# Fitting an antibody to an ANR family regulator

A tryptophan, the bulkiest of amino acids, sits on a helix in our site, among hydrophobic and charged neighbours. The target is an ANR family transcriptional regulator from Limnobaculum, possibly just one domain of it, and the binder is an antibody Fv.

Target: MANRAFRMVSQRAVNAEKSGNYAAAYTYWHDASLLAIKPVNVWHAETRRDFCATCNRYGWGKKYAS

Starting design: VH: QVQLVQSGAEVKKPGSSVKVSCKASGGTSKSYVISWVRQAPGQGLEWMGWILTRLGLTNYAQKFQGRVIITADESSNTAYMELNSLKSEDTAVYYCAKLESLRDSDGKGPGAPILHIWGQGTMVTVSS VL: DIVLTQTPLSLPVSLGDQASISCRSSQSLVMSDGNSYLHWYLQKPGQSPKLLIYKVSNRLSGVPDRFSGSGSGTDFTLKISRVEAEDLGVYFCSQNIQGPILTFGAGTKLELK

In silico complex, binder last:
Amino acid sequence: MANRAFRMVSQRAVNAEKSGNYAAAYTYWHDASLLAIKPVNVWHAETRRDFCATCNRYGWGKKYAS
Amino acid sequence: QVQLVQSGAEVKKPGSSVKVSCKASGGTSKSYVISWVRQAPGQGLEWMGWILTRLGLTNYAQKFQGRVIITADESSNTAYMELNSLKSEDTAVYYCAKLESLRDSDGKGPGAPILHIWGQGTMVTVSS
Amino acid sequence: DIVLTQTPLSLPVSLGDQASISCRSSQSLVMSDGNSYLHWYLQKPGQSPKLLIYKVSNRLSGVPDRFSGSGSGTDFTLKISRVEAEDLGVYFCSQNIQGPILTFGAGTKLELK
Repeated sequence: MANRAFRMVSQRAVNAEKSGNYAAAYTYWHDASLLAIKPVNVWHAETRRDFCATCNRYGWGKKYAS
Repeated sequence: QVQLVQSGAEVKKPGSSVKVSCKASGGTSKSYVISWVRQAPGQGLEWMGWILTRLGLTNYAQKFQGRVIITADESSNTAYMELNSLKSEDTAVYYCAKLESLRDSDGKGPGAPILHIWGQGTMVTVSS
Repeated sequence: DIVLTQTPLSLPVSLGDQASISCRSSQSLVMSDGNSYLHWYLQKPGQSPKLLIYKVSNRLSGVPDRFSGSGSGTDFTLKISRVEAEDLGVYFCSQNIQGPILTFGAGTKLELK
């Protein structure tokens, strides 16, 4: 079976990024990095996760209830 | 520093089911990737499946497909493994283990998802 | 269905000896990044497995430098330069290049002569 879990979680991460919810996106990208089979996909997820952390630190996203 | 604490030993009859719990504590994450691995007496390790606890996403080893159900309760940080239609060959220690992203020792490159933190194990004995 | 074959299955030693444990994979464990995804665990009696070395040669924090791993592709070796009492137990190799299908070697028991 193709890596469906990685694709599902990555899509949720993308959707959270698009809505400016970088806290949620960070968590989804972290999960994706653990589910990826291929090293290039791990690298991509980690890179997006770190981008989301930067966005959170600088307050670039919308505020969301926890 | 995550710790995984499992439920206690169980003695079961053939044909019944068992549900083993695995509670995560001591971490900052609300979501984990937990694998279940079993070990029959005197035997090696056998991977059963994993769960992403926050979303309930699972993947099962083909051998256990249809007999194993892995679930999680996010509010209690607890994962569960239920094995149905038990047989004597299911007698084993059942472990939960957490997948962690581990970088190379030089600190470069992508992390690798590897089973690092293990629970203490739960002995399940199936006998008539 | 990646099979990991360990040799020997039992390795009797005296404290202070060198020990060498082999793991052979039925398929290459090299991923697109050029690394082999082969890991080593130690399981002491009554305990859960403990990760020692991941991706062939990376020692986990706290693992003594007397442990070293080598190899690539299909042939891998774990070496212990001077065996201590705390090193006794069963060593397993493991691979995860297929994600949902994880496999382990049958183990090598390191025990006193």

Nothing here is measured: the structures, and our verdict on each change, come from computer prediction. H: and L: mark the antibody's heavy and light chains, each numbered sequentially. Residues without a prefix belong to the target.

## The loop around Ile37 and its neighbours

Q: In CDR-H3, the backbone of H:Gly111 hydrogen-bonds to Glu46. In CDR-L1, L:Met31 packs against Ile37 and Pro39. Assume H:G111S + L:M31Q is introduced. Is binding predicted to drop?

A: No, it is predicted to rise, and we carry both changes forward. H:Ser111 only grazes Val42, but L:Gln31 hydrogen-bonds to the Ile37 backbone and lies against Lys38 and Pro39. An amide plausibly suits exposed backbone, though this step cannot separate the two changes.

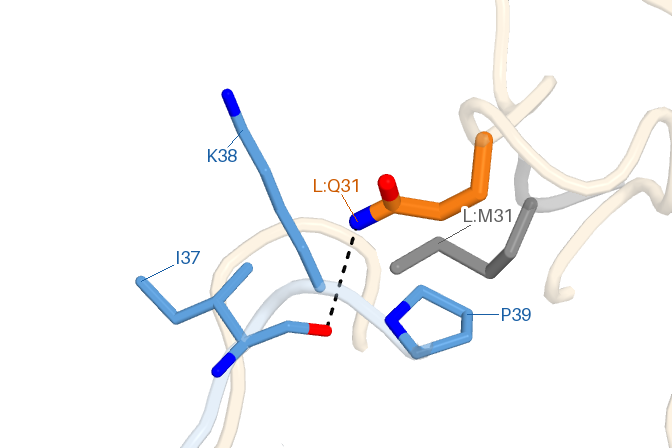
L:M31Q beside Ile37, Lys38 and Pro39, with the old side chain gray, the new one orange and target residues blue. Throughout, dashed lines are the polar contacts of just the one model drawn; some don't hold up in repeat predictions, and the text doesn't count them.

Q: H:Leu55, in CDR-H2, rests on Tyr28, and L:Asp33 on Pro39. True or false: H:L55V + L:D33K is predicted to bind less tightly than the best design so far.

A: True. The shorter valine only brushes Met8, Arg12 and Tyr28, and the lysine finds no stable partner. Lost packing at either position could be responsible.

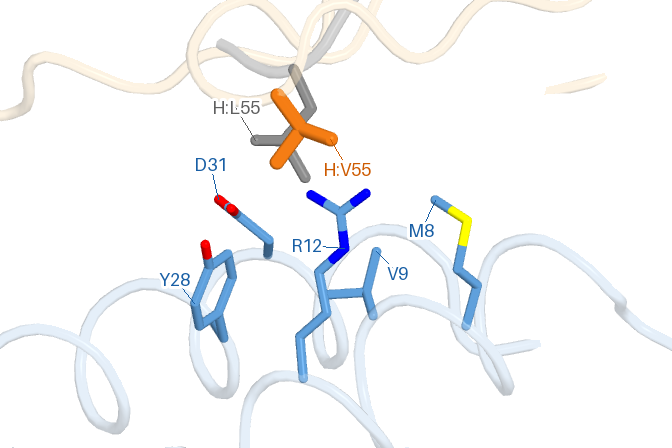
H:L55V with Met8, Arg12 and Tyr28.

Q: L:Gly99, in CDR-L3, hardly reaches Ala36 and Ile37. Is L:G99R predicted to bind less well than the best design so far?

A: No, about as well, so the glycine stays. Arginine hydrogen-bonds to the backbones of Ala36 and Ile37 and packs on Ile37. The cost of immobilizing a long, charged side chain may cancel the gain.

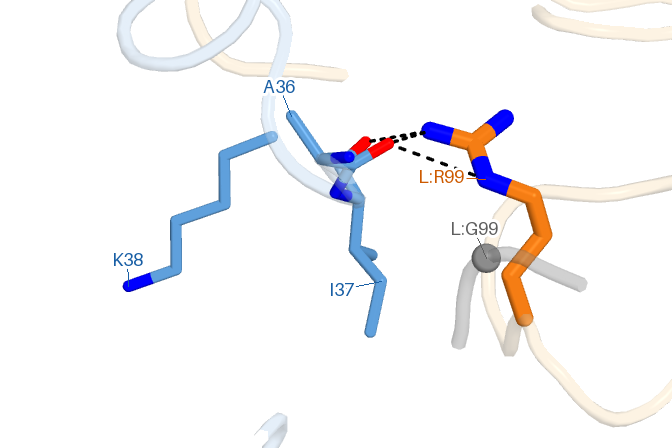
L:G99R beside Ala36, Ile37 and Lys38.

## The heavy chain, from Asp31 to Glu46

Q: H:Leu52 packs against Asp31 and Leu35, while H:Arg54 lies on Thr27 and forms a salt bridge with Asp31. How is H:L52I + H:R54Q predicted to alter the interaction?

A: It is greatly diminished in the model. Isoleucine keeps leucine's partners, but neutral glutamine cannot form the salt bridge. Lost charge pairing is a likely cause, although isoleucine's different branching may also matter.

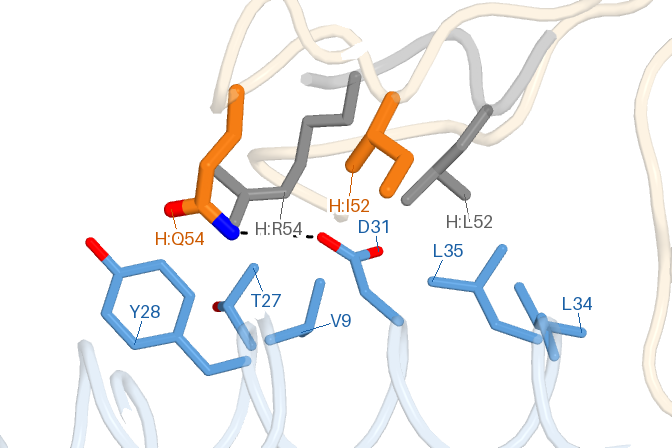
H:L52I + H:R54Q with Thr27, Asp31 and Leu35.

Q: H:Gly109, in CDR-H3, has no steady contact with the target. Suppose we introduce H:G109S. Is binding predicted to drop?

A: No, it is predicted to rise, and this becomes the best design so far. Serine makes no steady contact either, so contacts do not explain the gain. Perhaps replacing a flexible glycine steadies the loop.

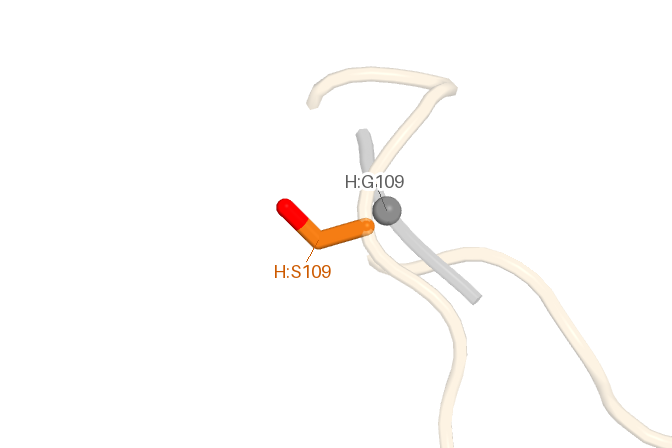
H:G109S, with no target residue close enough to draw.

Q: H:Ser31, in CDR-H1, hydrogen-bonds to Asp31, the salt-bridge partner of H:Arg54. True or false: H:S31K + H:R54T is predicted to bind less tightly.

A: True, and by a wide margin. Lysine settles on Thr27 instead of pairing with Asp31, which threonine scarcely reaches. A nearby positive charge apparently cannot replace well-placed polar partners.

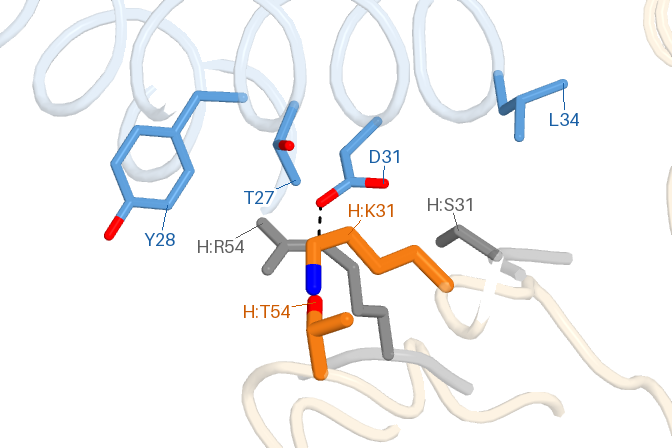
H:S31K + H:R54T near Thr27, Tyr28 and Asp31.

Q: H:Arg103, in CDR-H3, forms a salt bridge with Glu46, and L:Asp33 touches Pro39. Is H:R103N + L:D33W predicted to bind less well?

A: Yes, far less well. Tryptophan covers Pro39 and Val40, but asparagine loses Glu46, and the bridge between H:Arg54 and Asp31 also disappears. The added packing seems a poor trade for those charge pairs.

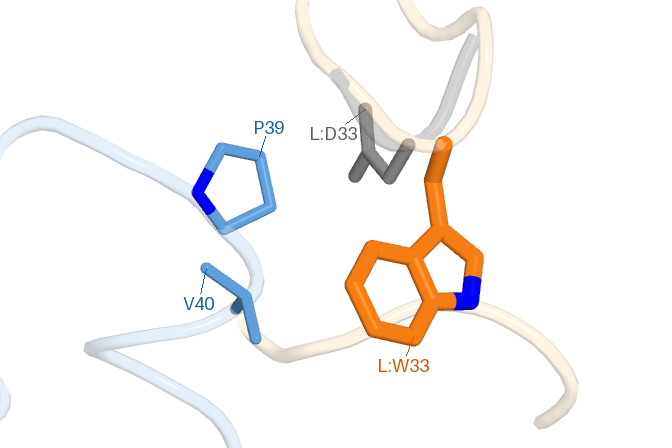
L:D33W with Pro39 and Val40, the old binder overlaid on the new pose.

## The face formed by Met8, Leu34 and Leu35

Q: H:Leu52 sits against Asp31 and Leu35, and L:Gly99 grazes Ile37. How is H:L52S + L:G99L predicted to alter the interaction?

A: It is predicted to weaken sharply. No reliable pose emerges, so we cannot read new contacts. Since L:99 tolerates arginine, suspicion falls on the small, polar serine, which could leave Leu35 uncovered.

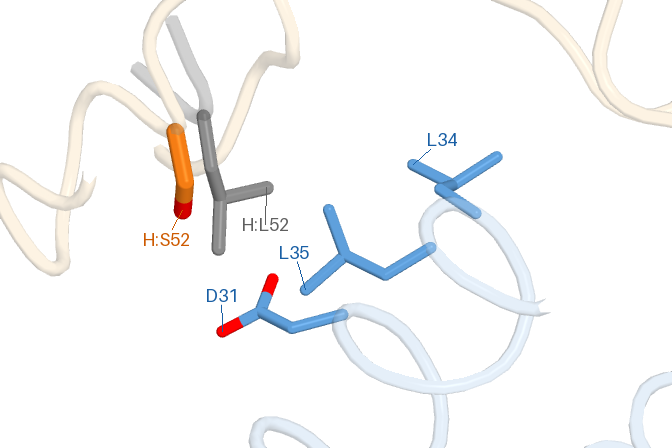
H:L52S with Asp31, Leu34 and Leu35.

Q: H:Leu57, in CDR-H2, packs on Met8, and L:Tyr37, in CDR-L1, on Pro39. Assume H:L57W + L:Y37F is introduced. Is binding predicted to drop?

A: Yes, it is predicted to drop. Tryptophan spreads across Ala5, Met8, Val9 and Arg12, and phenylalanine keeps Pro39, but H:Leu52 loses Leu35. The larger ring may disturb neighbouring packing, or the tyrosine hydroxyl may be missed.

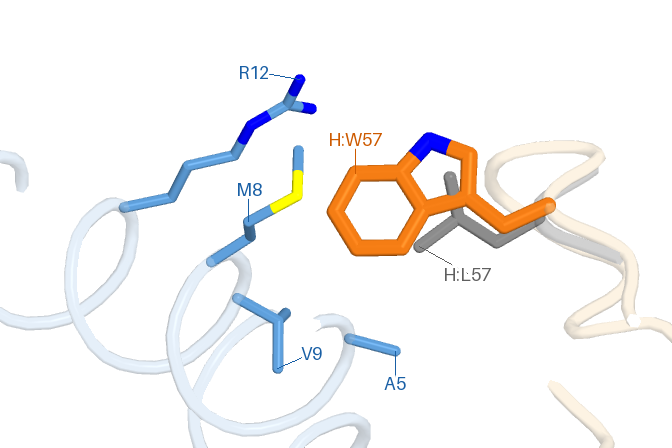
H:L57W against Ala5, Met8, Val9 and Arg12.

Q: H:Leu52 contacts Asp31 and Leu35, and H:Leu55 contacts Tyr28. True or false: H:L52M + H:L55W is predicted to bind less tightly.

A: True. Methionine keeps leucine's partners, while tryptophan packs on Met8, Val9, Arg12 and Tyr28 and hydrogen-bonds to Asp31. However, H:Ser31 loses its bond to Asp31 and H:Arg54 leaves Thr27, suggesting that the bulk unsettles existing contacts.

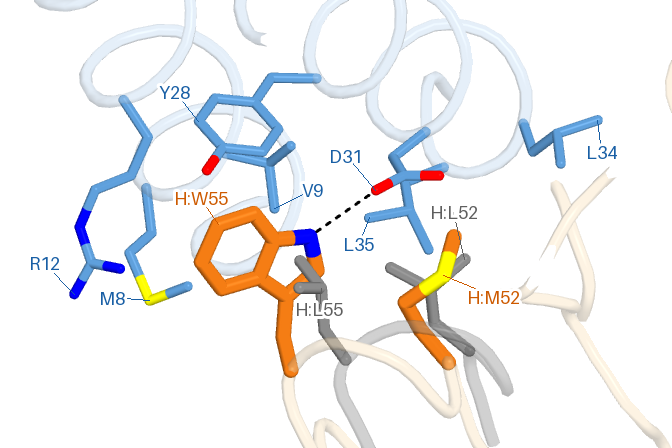
H:L52M + H:L55W with Met8, Arg12, Tyr28, Asp31 and Leu35.

Q: H:Val33, in CDR-H1, packs on Leu34, while L:Ile101, in CDR-L3, has no stable contact. Is H:V33I + L:I101T predicted to bind less well?

A: No, about equally well, and neither change is kept. Isoleucine extends to Leu35, and threonine stays clear of the target. H:Pro113 loses Leu34 and CDR-L1 loses packing on Pro39, so gains and losses may balance.

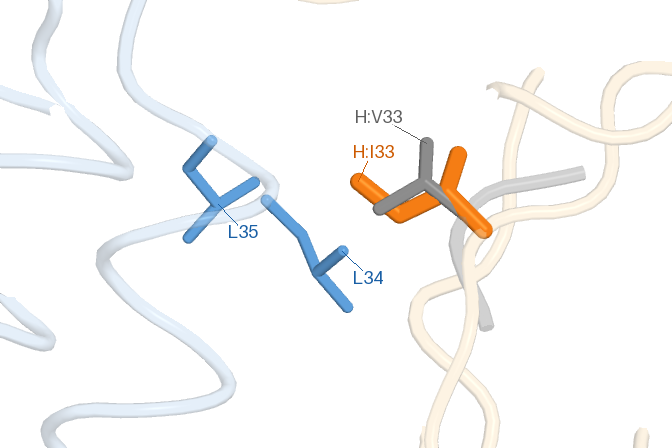
H:V33I beside Leu34 and Leu35.

## CDR-L3 and the heavy-chain loops

Q: L:Gly99 still only skims Ile37. How is L:G99Y predicted to alter the interaction?

A: It is essentially unaltered in the model, so glycine remains. Tyrosine hydrogen-bonds to the Leu34 backbone and packs against Leu35 and Ile37. As with arginine, there seems to be room here but little reward for filling it.

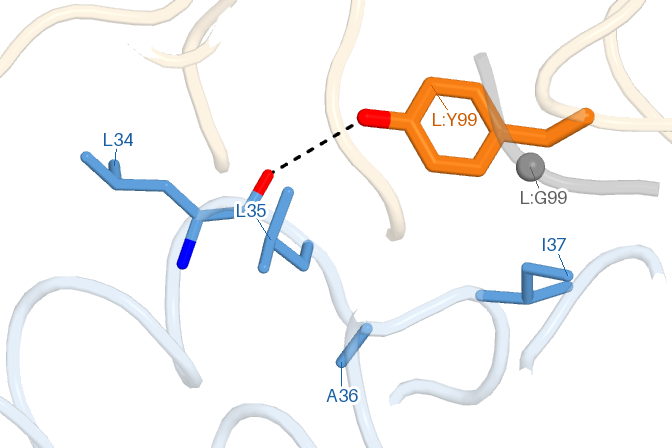
L:G99Y with Leu34, Leu35 and Ile37.

Q: H:Leu52 lies against Asp31 and Leu35, and L:Ile97, in CDR-L3, brushes Ile37. Suppose we introduce H:L52V + L:I97V. Is binding predicted to drop?

A: Yes, it is predicted to drop steeply. Both valines keep the old partners, yet H:Arg54 loses its salt bridge to Asp31. Leucine's shape may help position that arginine, though the light-chain change could contribute.

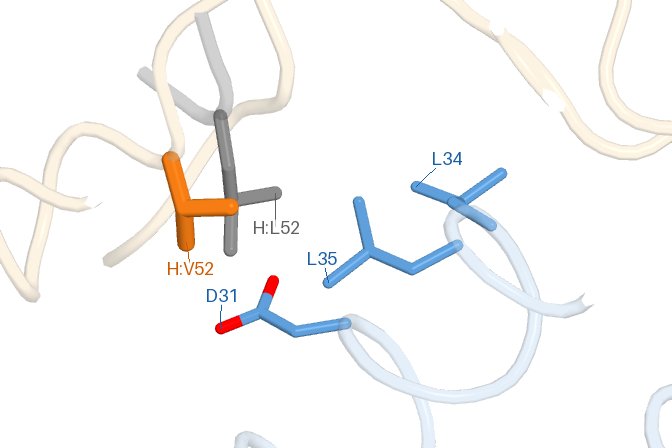
H:L52V with Asp31, Leu34 and Leu35.

Q: H:Ile114, in CDR-H3, makes no steady contact, and L:Gln98, in CDR-L3, just reaches Ile37. True or false: H:I114A + L:Q98Y is predicted to bind less tightly.

A: False. It is predicted to bind more tightly, and both changes are kept. Tyrosine packs against Met1 and Ala2 at the target's N-terminus. Alanine stays off the target, while its neighbour H:Pro113 moves from Leu34 to Ile37. The new aromatic packing, a resettled CDR-H3, or both could explain the gain.

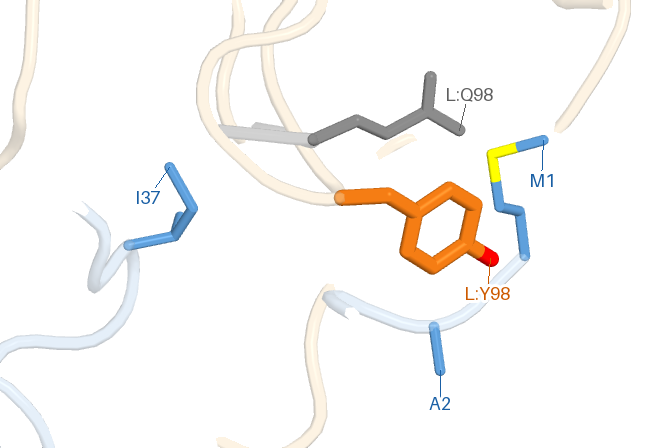
L:Q98Y with Met1, Ala2 and Ile37.

Q: H:Tyr32, in CDR-H1, makes only glancing contact with Leu34. Is H:Y32S predicted to bind less well than the best design so far?

A: Yes, far less well. Serine grazes Asp31 and the pose shifts, with H:Leu55 losing Val9 and Tyr28, and H:Pro113 losing Ile37. The ring probably supports the antibody's own loops.

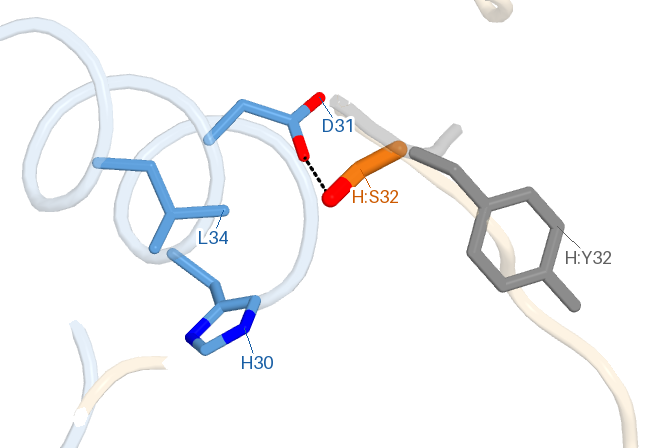
H:Y32S near His30, Asp31 and Leu34, the old binder overlaid on the new pose.

## The whole interface

The best design overall carries H:G109S + H:G111S + H:I114A + L:M31Q + L:Q98Y. It is predicted to bind far better than the starting design, and its interface is modelled with confidence.

Final design: VH: QVQLVQSGAEVKKPGSSVKVSCKASGGTSKSYVISWVRQAPGQGLEWMGWILTRLGLTNYAQKFQGRVIITADESSNTAYMELNSLKSEDTAVYYCAKLESLRDSDGKSPSAPALHIWGQGTMVTVSS VL: DIVLTQTPLSLPVSLGDQASISCRSSQSLVQSDGNSYLHWYLQKPGQSPKLLIYKVSNRLSGVPDRFSGSGSGTDFTLKISRVEAEDLGVYFCSQNIYGPILTFGAGTKLELK

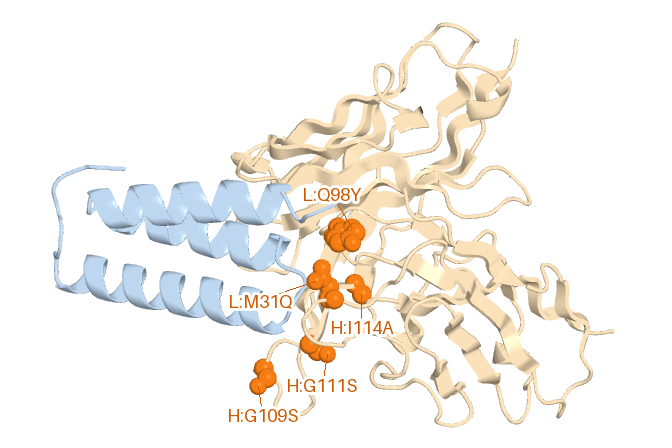
The final complex, with the target pale blue, the binder pale orange and side chains that differ from the start as orange spheres.

What does this target want? The predictions favor polar partners for its acids: H:Ser31 for Asp31, H:Arg103 for Glu46, and arginine at H:54, although in the final model that residue packs on Thr27 without its salt bridge.

On the helices, they favor hydrophobic packing: H:Val33 on Leu34, H:Trp50 on Ala5 and Leu35, leucines at H:52, H:55 and H:57, and H:Pro110 on Pro39, Val42 and Trp43. Every variant replacing H:Leu52 fares worse, though it is never changed alone. The favored light chain offers polar residues at L:31 to L:33 beside Lys38, tyrosine at L:37 against Ile37, and tyrosine at L:98 on the N-terminus.

Away from direct contact, the predictions favor serine at H:109 and keeping the ring of H:Tyr32. They argue against giving up the arginines, putting tryptophan in place of the CDR-H2 leucines, or expecting extra contacts alone to improve binding.